The target was SWR1-complex protein 7 (SWC7) from Kluyveromyces lactis, with the sequence: MSTQNDSIALLLLQITLYHQQELAHADSSLSLDELLVEPIVDNTVVEKFTSHSMVQIYAPELAPLNIRSIKGLISDLFTNTNIQEPKNLITLANHYYSERLNYLQEEKIPELIQQMKDEYRKLAE

The starting binder was an antibody Fv: VH: EVQLVESGGGLVQPGGSLRLSCAASGFTFSSYNMNWVRQAPGKGLEWVSYIQTDSDFIWYADSVKGRFTISRDNAKNSLSLQMNSLRDEDTAVYYCARDSTKVTGWLQEWYGMDVWGQGTTVTVSS VL: DIQMTQSPSSVSASVGDRVTITCRASQGIRSWLAWYQQKPGKAPKFLIYKASSLQSGVPSRFSGSGSGTDFTLTISSLQPEDFATYYCQQIHAYPYTFGGGTKVEIK

Folding the sequences together gives this model.
Amino acid sequence: MSTQNDSIALLLLQITLYHQQELAHADSSLSLDELLVEPIVDNTVVEKFTSHSMVQIYAPELAPLNIRSIKGLISDLFTNTNIQEPKNLITLANHYYSERLNYLQEEKIPELIQQMKDEYRKLAE
Amino acid sequence: EVQLVESGGGLVQPGGSLRLSCAASGFTFSSYNMNWVRQAPGKGLEWVSYIQTDSDFIWYADSVKGRFTISRDNAKNSLSLQMNSLRDEDTAVYYCARDSTKVTGWLQEWYGMDVWGQGTTVTVSS
Amino acid sequence: DIQMTQSPSSVSASVGDRVTITCRASQGIRSWLAWYQQKPGKAPKFLIYKASSLQSGVPSRFSGSGSGTDFTLTISSLQPEDFATYYCQQIHAYPYTFGGGTKVEIK
């Protein structure tokens, strides 16, 4: 549960973050520093997110969402994510990336090692 | 090997149209932003147009805006430039160029145009 | 639009000379500048990215420096194969404008 939600959150943040960088690069009047705090969410972000295979496979209920709902999801990430750093797309992305790494290190890899040990013991019987 | 090959140049009357094509090979075309750059006889380089990997951003130089249309077909590894309402000042060699971008952490860096085709010549003359 | 002013427009030099080409932007572009070499009848060749980083395969006699608005390309010891026209280009904002070019001629 938390691992899929963290991965979907990271995906949305990544798509949004890369889009802000493209916007700021294309238009010198746009400030990336400002966009990292208040991102422009347009149809490009919506289409890239809702059509992404991770969404289609692991969170299909998000695939039909419109731009208003996707803006809401991003706003929820800003509001609800508890971090000590000032919140922007980069610090939020780092948070969810770190949560995913911590899950792999502390829970998933030990589980897989134990499953391998159990399977090996079964074969020795 | 990485290659870009332009085609579709030729002689055309003012007000006419041409469609340029650029065939890409030796790399994952759909992963790279693409540009058209032109060079009039005896003159410097002029950037013409840009298209993002999935066509979300398209940009034109003011001199061609409204007359030229850039497009790409990622399934066919091809870039196109539809040129309408051609003028004498559009006479040039047209280059297809691959954009170079690197990601460091979460940040993208734009480096320039690392692969160029050999060009195709467009001559607009009465 | 960001204007790129390149100087000199041409230079004649001997093999072994140090050649310096300058490029000035009409507004700050940080380090988003590329340099290209173009030989007669050929497509441009990518030399330098991010103002000072050499593209793979480019001889170490080429170097770039600068940030903000003032940039230089230096050829430390000119070789016969360096006869070409050199262009700077800003990659900071669209349109990606080029400098006017500097033609390097070997005496």

Residues are numbered sequentially along each chain. The site centred on the target helix bearing Tyr18, Gln21, Glu22 and His25. From CDR-H3, heavy-chain Trp106 lay among target Leu10, Gln14, Leu17, Ala93 and Tyr97. In CDR-H2, heavy-chain Tyr50 hydrogen-bonded to target Glu22, while heavy-chain Asp54 and Asp56 formed salt bridges with target Lys48. Light-chain Tyr94 and Tyr96, in CDR-L3, met target His25. All structures and effects on binding described here are predictions, not measurements, and may be mistaken.

The first mutant, heavy-chain W106S, scored below the starting design, which served as the initial reference. Besides its nonpolar contacts, the tryptophan had hydrogen-bonded to target Asn94 and, through its backbone, to target Gln21. With serine the complex could not be modelled reliably, suggesting that a large side chain here helped to anchor the antibody.

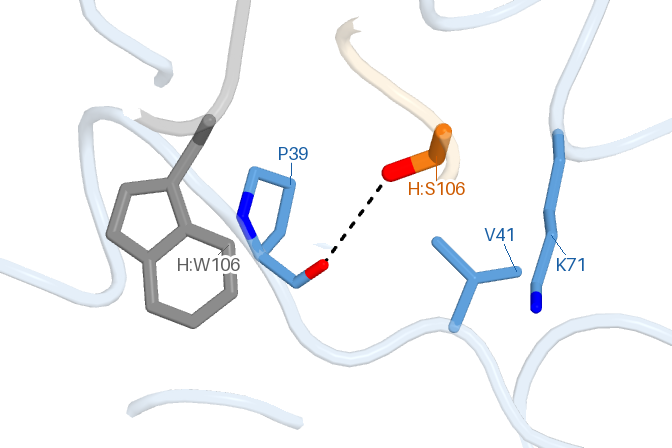
Heavy-chain W106S, with the old binder overlaid on the new pose, showing the old side chain in gray, the new in orange, and target Pro39, Val41 and Lys71 in blue. Dashes in these pictures mark polar contacts in a single prediction; some don't hold up in repeat predictions, and the text doesn't count them.

Heavy-chain Q52H, in CDR-H2, scored level with the reference and was not kept. Glutamine had rested against target Glu22, whereas histidine found no stable partner. The pose shifted: heavy-chain Asp54 lost its salt bridge, and heavy-chain Phe57 exchanged target Glu22 and Leu23 for Thr44 and Lys48. The gains and losses may have cancelled.

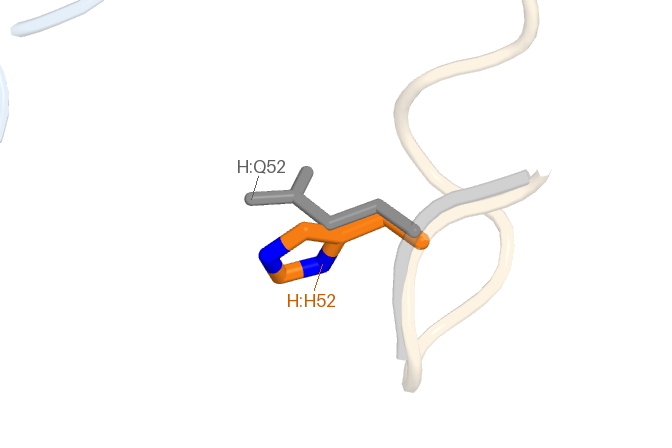
Heavy-chain Q52H, with the old binder overlaid on the new pose.

Heavy-chain Q52S was predicted to strengthen binding and became the reference. Serine gave up the contact with target Glu22 and only grazed target Tyr18, so direct contacts did not explain the gain. A small residue may have eased crowding that both glutamine and histidine imposed.

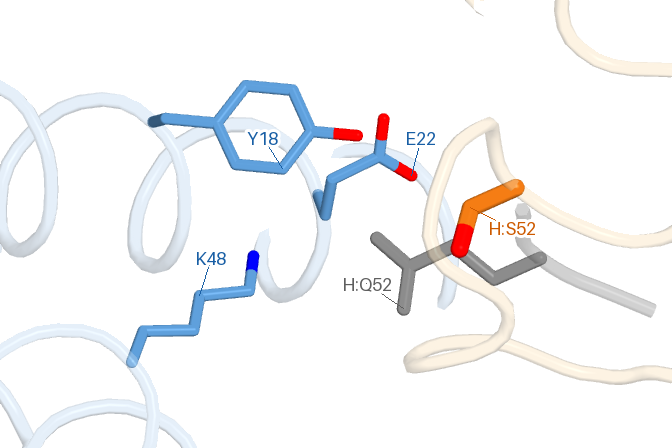
Heavy-chain Q52S with target Tyr18, Glu22 and Lys48.

Further along CDR-H2, the heavy-chain replacement W59T was expected to hurt. Tryptophan had leaned on target Ala26, but threonine made no lasting contact. Heavy-chain Tyr50 also lost its hydrogen bond to target Glu22, and CDR-H3 contacts were rearranged, so the ring may have supported the surrounding interface.

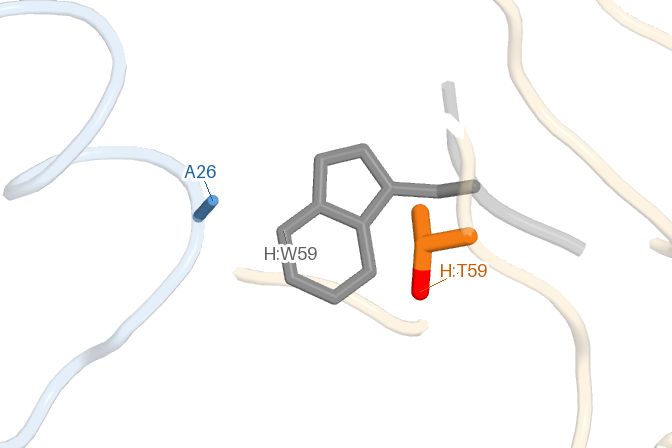
Heavy-chain W59T with target Ala26.

Heavy-chain W59F left predicted binding about the same, and tryptophan was retained. Phenylalanine preserved the contact with target Ala26. Taken with the threonine result, this implied that an aromatic side chain large enough to reach the alanine was sufficient.

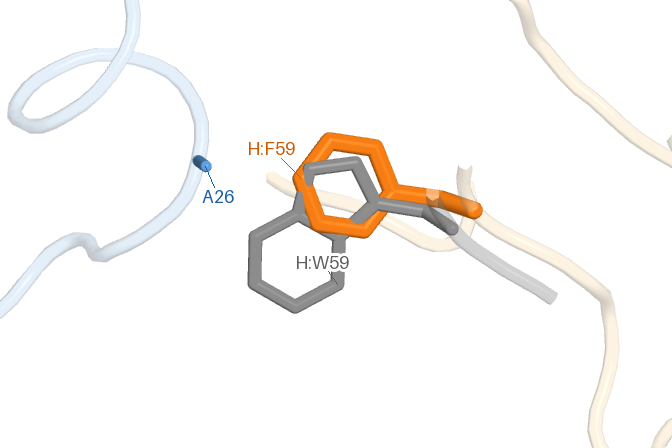
Heavy-chain W59F with target Ala26.

The heavy-chain F57Y mutant scored above the reference and took its place. Phenylalanine had contacted target His19, Glu22 and Leu23. Tyrosine let go of Leu23, reached target Tyr18 and Thr44, and hydrogen-bonded to His19. Its hydroxyl probably suited this partly polar surface while the ring maintained the packing. Hydrogen bonds also appeared from light-chain Tyr94 to target Glu22 and from the light-chain His92 backbone to target His25.

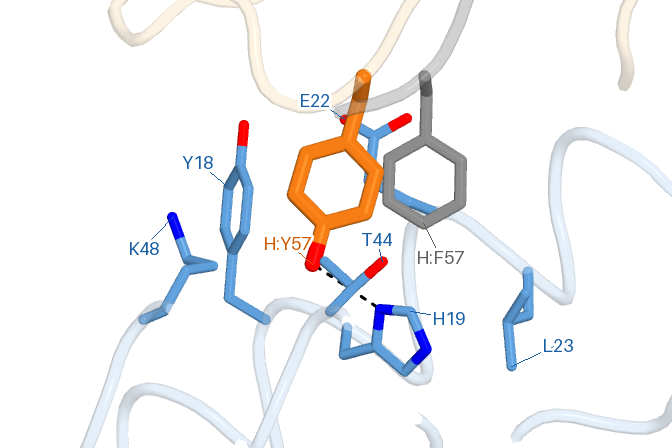
Heavy-chain F57Y with target Tyr18, His19, Glu22, Leu23 and Thr44.

Heavy-chain Y57D was predicted to weaken binding greatly. In place of the tyrosine's seat against target Tyr18, His19, Glu22 and Thr44, no dependable binding mode emerged. Aspartate removed the ring and would have put a negative charge near Glu22, either of which could have been responsible.

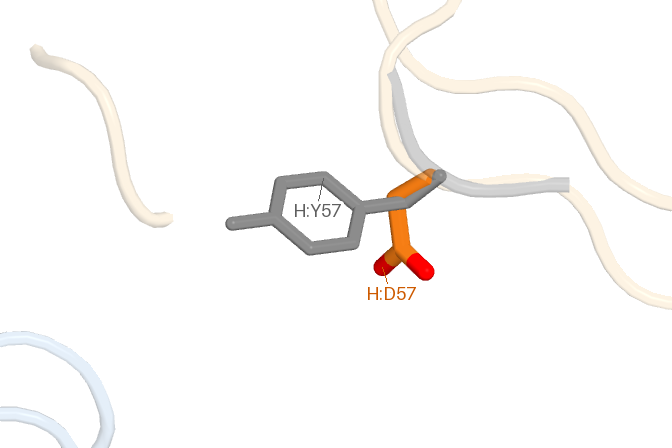
Heavy-chain Y57D, with the old binder overlaid on the new pose.

The paired light-chain replacements I91A and H92Q scored about the same as the reference and were not carried forward. Isoleucine had only brushed target His25, whereas the alanine backbone hydrogen-bonded to it. Light-chain position 92 kept its own bond to His25, as a main-chain interaction can when the side chain changes.

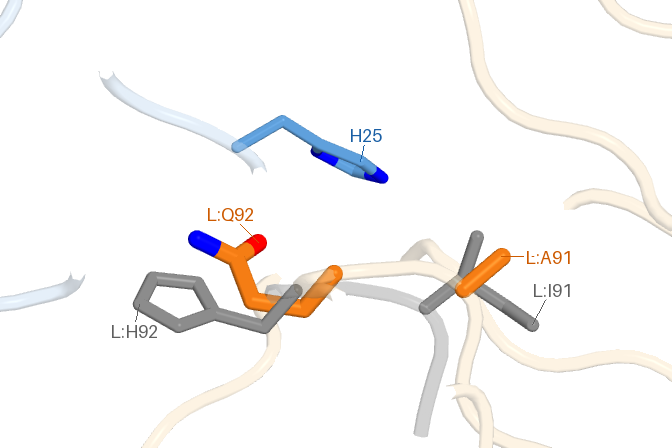
Light-chain I91A and H92Q with target His25.

Heavy-chain Y57E scored far below the reference. As with aspartate, the tyrosine's packing and its bond to target His19 gave way to an uncertain pose. The extra length of glutamate did not compensate, consistent with a need for a ring, an intolerance of negative charge, or both.

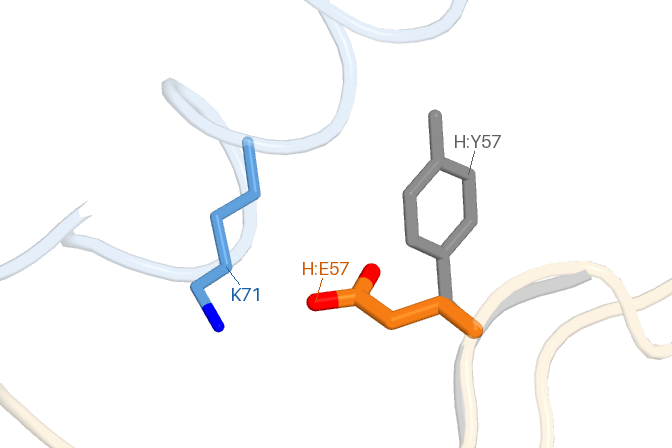
Heavy-chain Y57E with target Lys71, the old binder overlaid on the new pose.

Light-chain I91N was expected neither to help nor to hurt, and the reference stood. Like alanine, asparagine turned a marginal contact with target His25 into a backbone hydrogen bond. Any benefit may have been offset as heavy-chain Tyr50 lost its bond to target Glu22 and heavy-chain Trp110 parted from target Gln21.

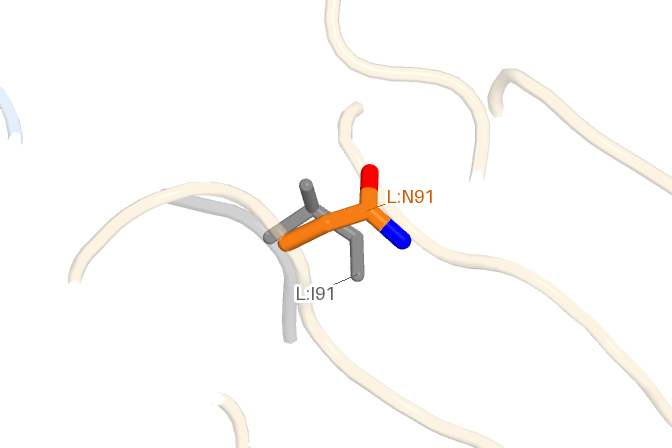
The side chains exchanged in light-chain I91N.

Together, light-chain I91S and A93R were predicted to strengthen binding, and both entered the reference. Each original residue had scarcely reached target His25. Serine now bonded to it through the main chain, while arginine hydrogen-bonded to the backbone of target Ala24 and lay against target Ser28. Arginine's long hydrogen-bond donor suits the exposed carbonyls at a helix end. It was a plausible source of the gain, since the His25 bond had also appeared in neutral mutants, but neither replacement was tested alone.

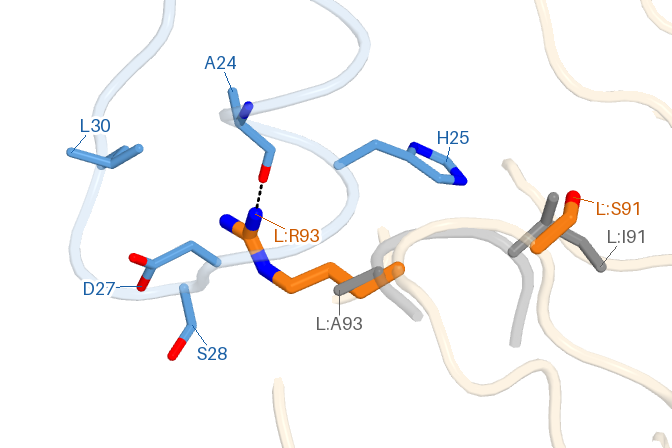
Light-chain I91S and A93R with target Ala24, His25, Asp27 and Ser28.

Heavy-chain D54Y made little predicted difference and was set aside. The salt bridge to target Lys48 disappeared, and tyrosine formed no consistent contact instead. That bridge may have been dispensable because heavy-chain Asp56 still engaged the same lysine.

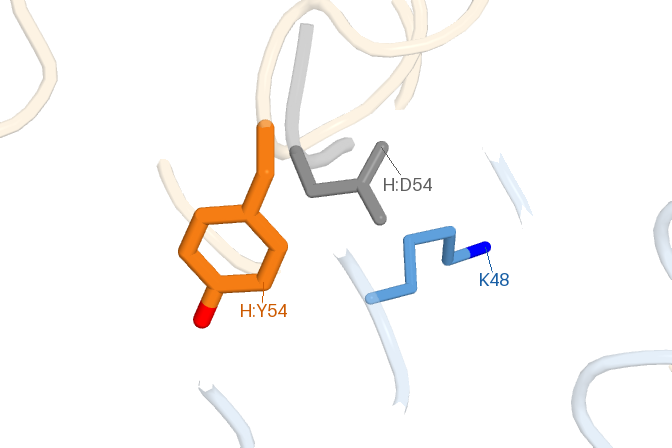
Heavy-chain D54Y with target Lys48.

The mutant combining heavy-chain W106I and Q108H scored slightly below the reference. Isoleucine still met target Leu17, Ala93 and Tyr97, but no longer reached Leu10 or Gln14 and lacked the tryptophan's hydrogen bonds. Histidine retained the glutamine's backbone bond to target Gln21 and touched target Tyr18 without hydrogen-bonding to it. A smaller hydrophobic residue may have partly filled the tryptophan's place, although the two effects could not be separated.

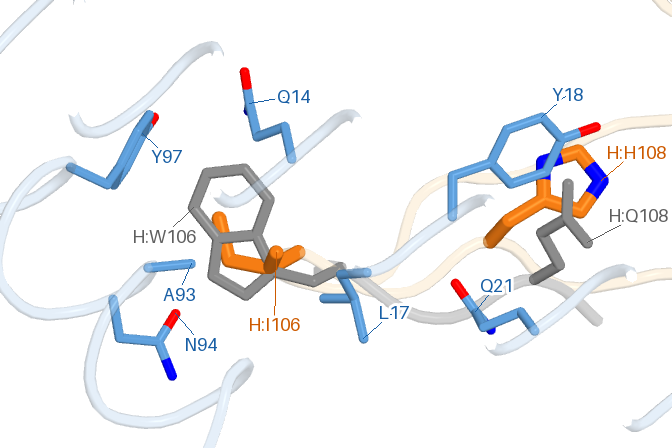
Heavy-chain W106I and Q108H with target Gln14, Leu17, Tyr18, Gln21, Ala93, Asn94 and Tyr97.

With heavy-chain W110S, predicted binding was essentially unchanged, and the reference was kept. Serine lost the tryptophan's contact with target His25. Light-chain Arg93 came to rest against that histidine and heavy-chain Glu109 bonded to target Gln21, which may have compensated for this and for contacts lost by heavy-chain Tyr50 and Trp106.

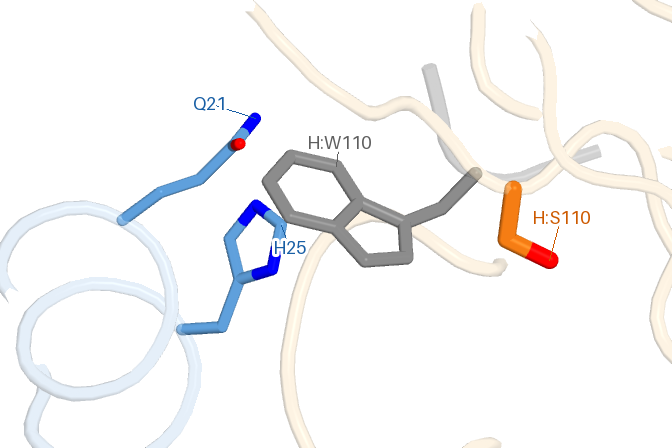
Heavy-chain W110S with target Gln21 and His25.

The best design of the series carried heavy-chain Q52S and F57Y with light-chain I91S and A93R. It scored far above the start, and its interface was modelled with confidence. Its sequence was: VH: EVQLVESGGGLVQPGGSLRLSCAASGFTFSSYNMNWVRQAPGKGLEWVSYISTDSDYIWYADSVKGRFTISRDNAKNSLSLQMNSLRDEDTAVYYCARDSTKVTGWLQEWYGMDVWGQGTTVTVSS VL: DIQMTQSPSSVSASVGDRVTITCRASQGIRSWLAWYQQKPGKAPKFLIYKASSLQSGVPSRFSGSGSGTDFTLTISSLQPEDFATYYCQQSHRYPYTFGGGTKVEIK

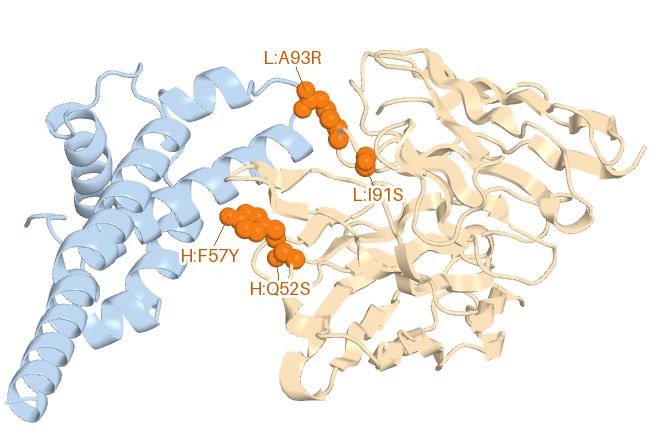
The final complex, with the target in pale blue, the binder in pale orange and the side chains differing from the start as orange spheres.

Overall, the predictions favored aromatic side chains along the target helix, supported by hydrogen bonds. On the heavy chain, these were Trp106 between target Leu17 and Tyr97, Tyr57 against target His19 and Glu22, and either tryptophan or phenylalanine at position 59 over target Ala26. They also favored a small serine at heavy-chain position 52, and the pairing of light-chain Ser91 and Arg93 around target Ala24, His25 and Ser28. Heavy-chain Asp54 and Trp110 each tolerated the one replacement tried, despite contacting the target. The changes to avoid, on these predictions, were acidic residues at heavy-chain position 57 and small polar residues in place of the rings at heavy-chain positions 59 and 106.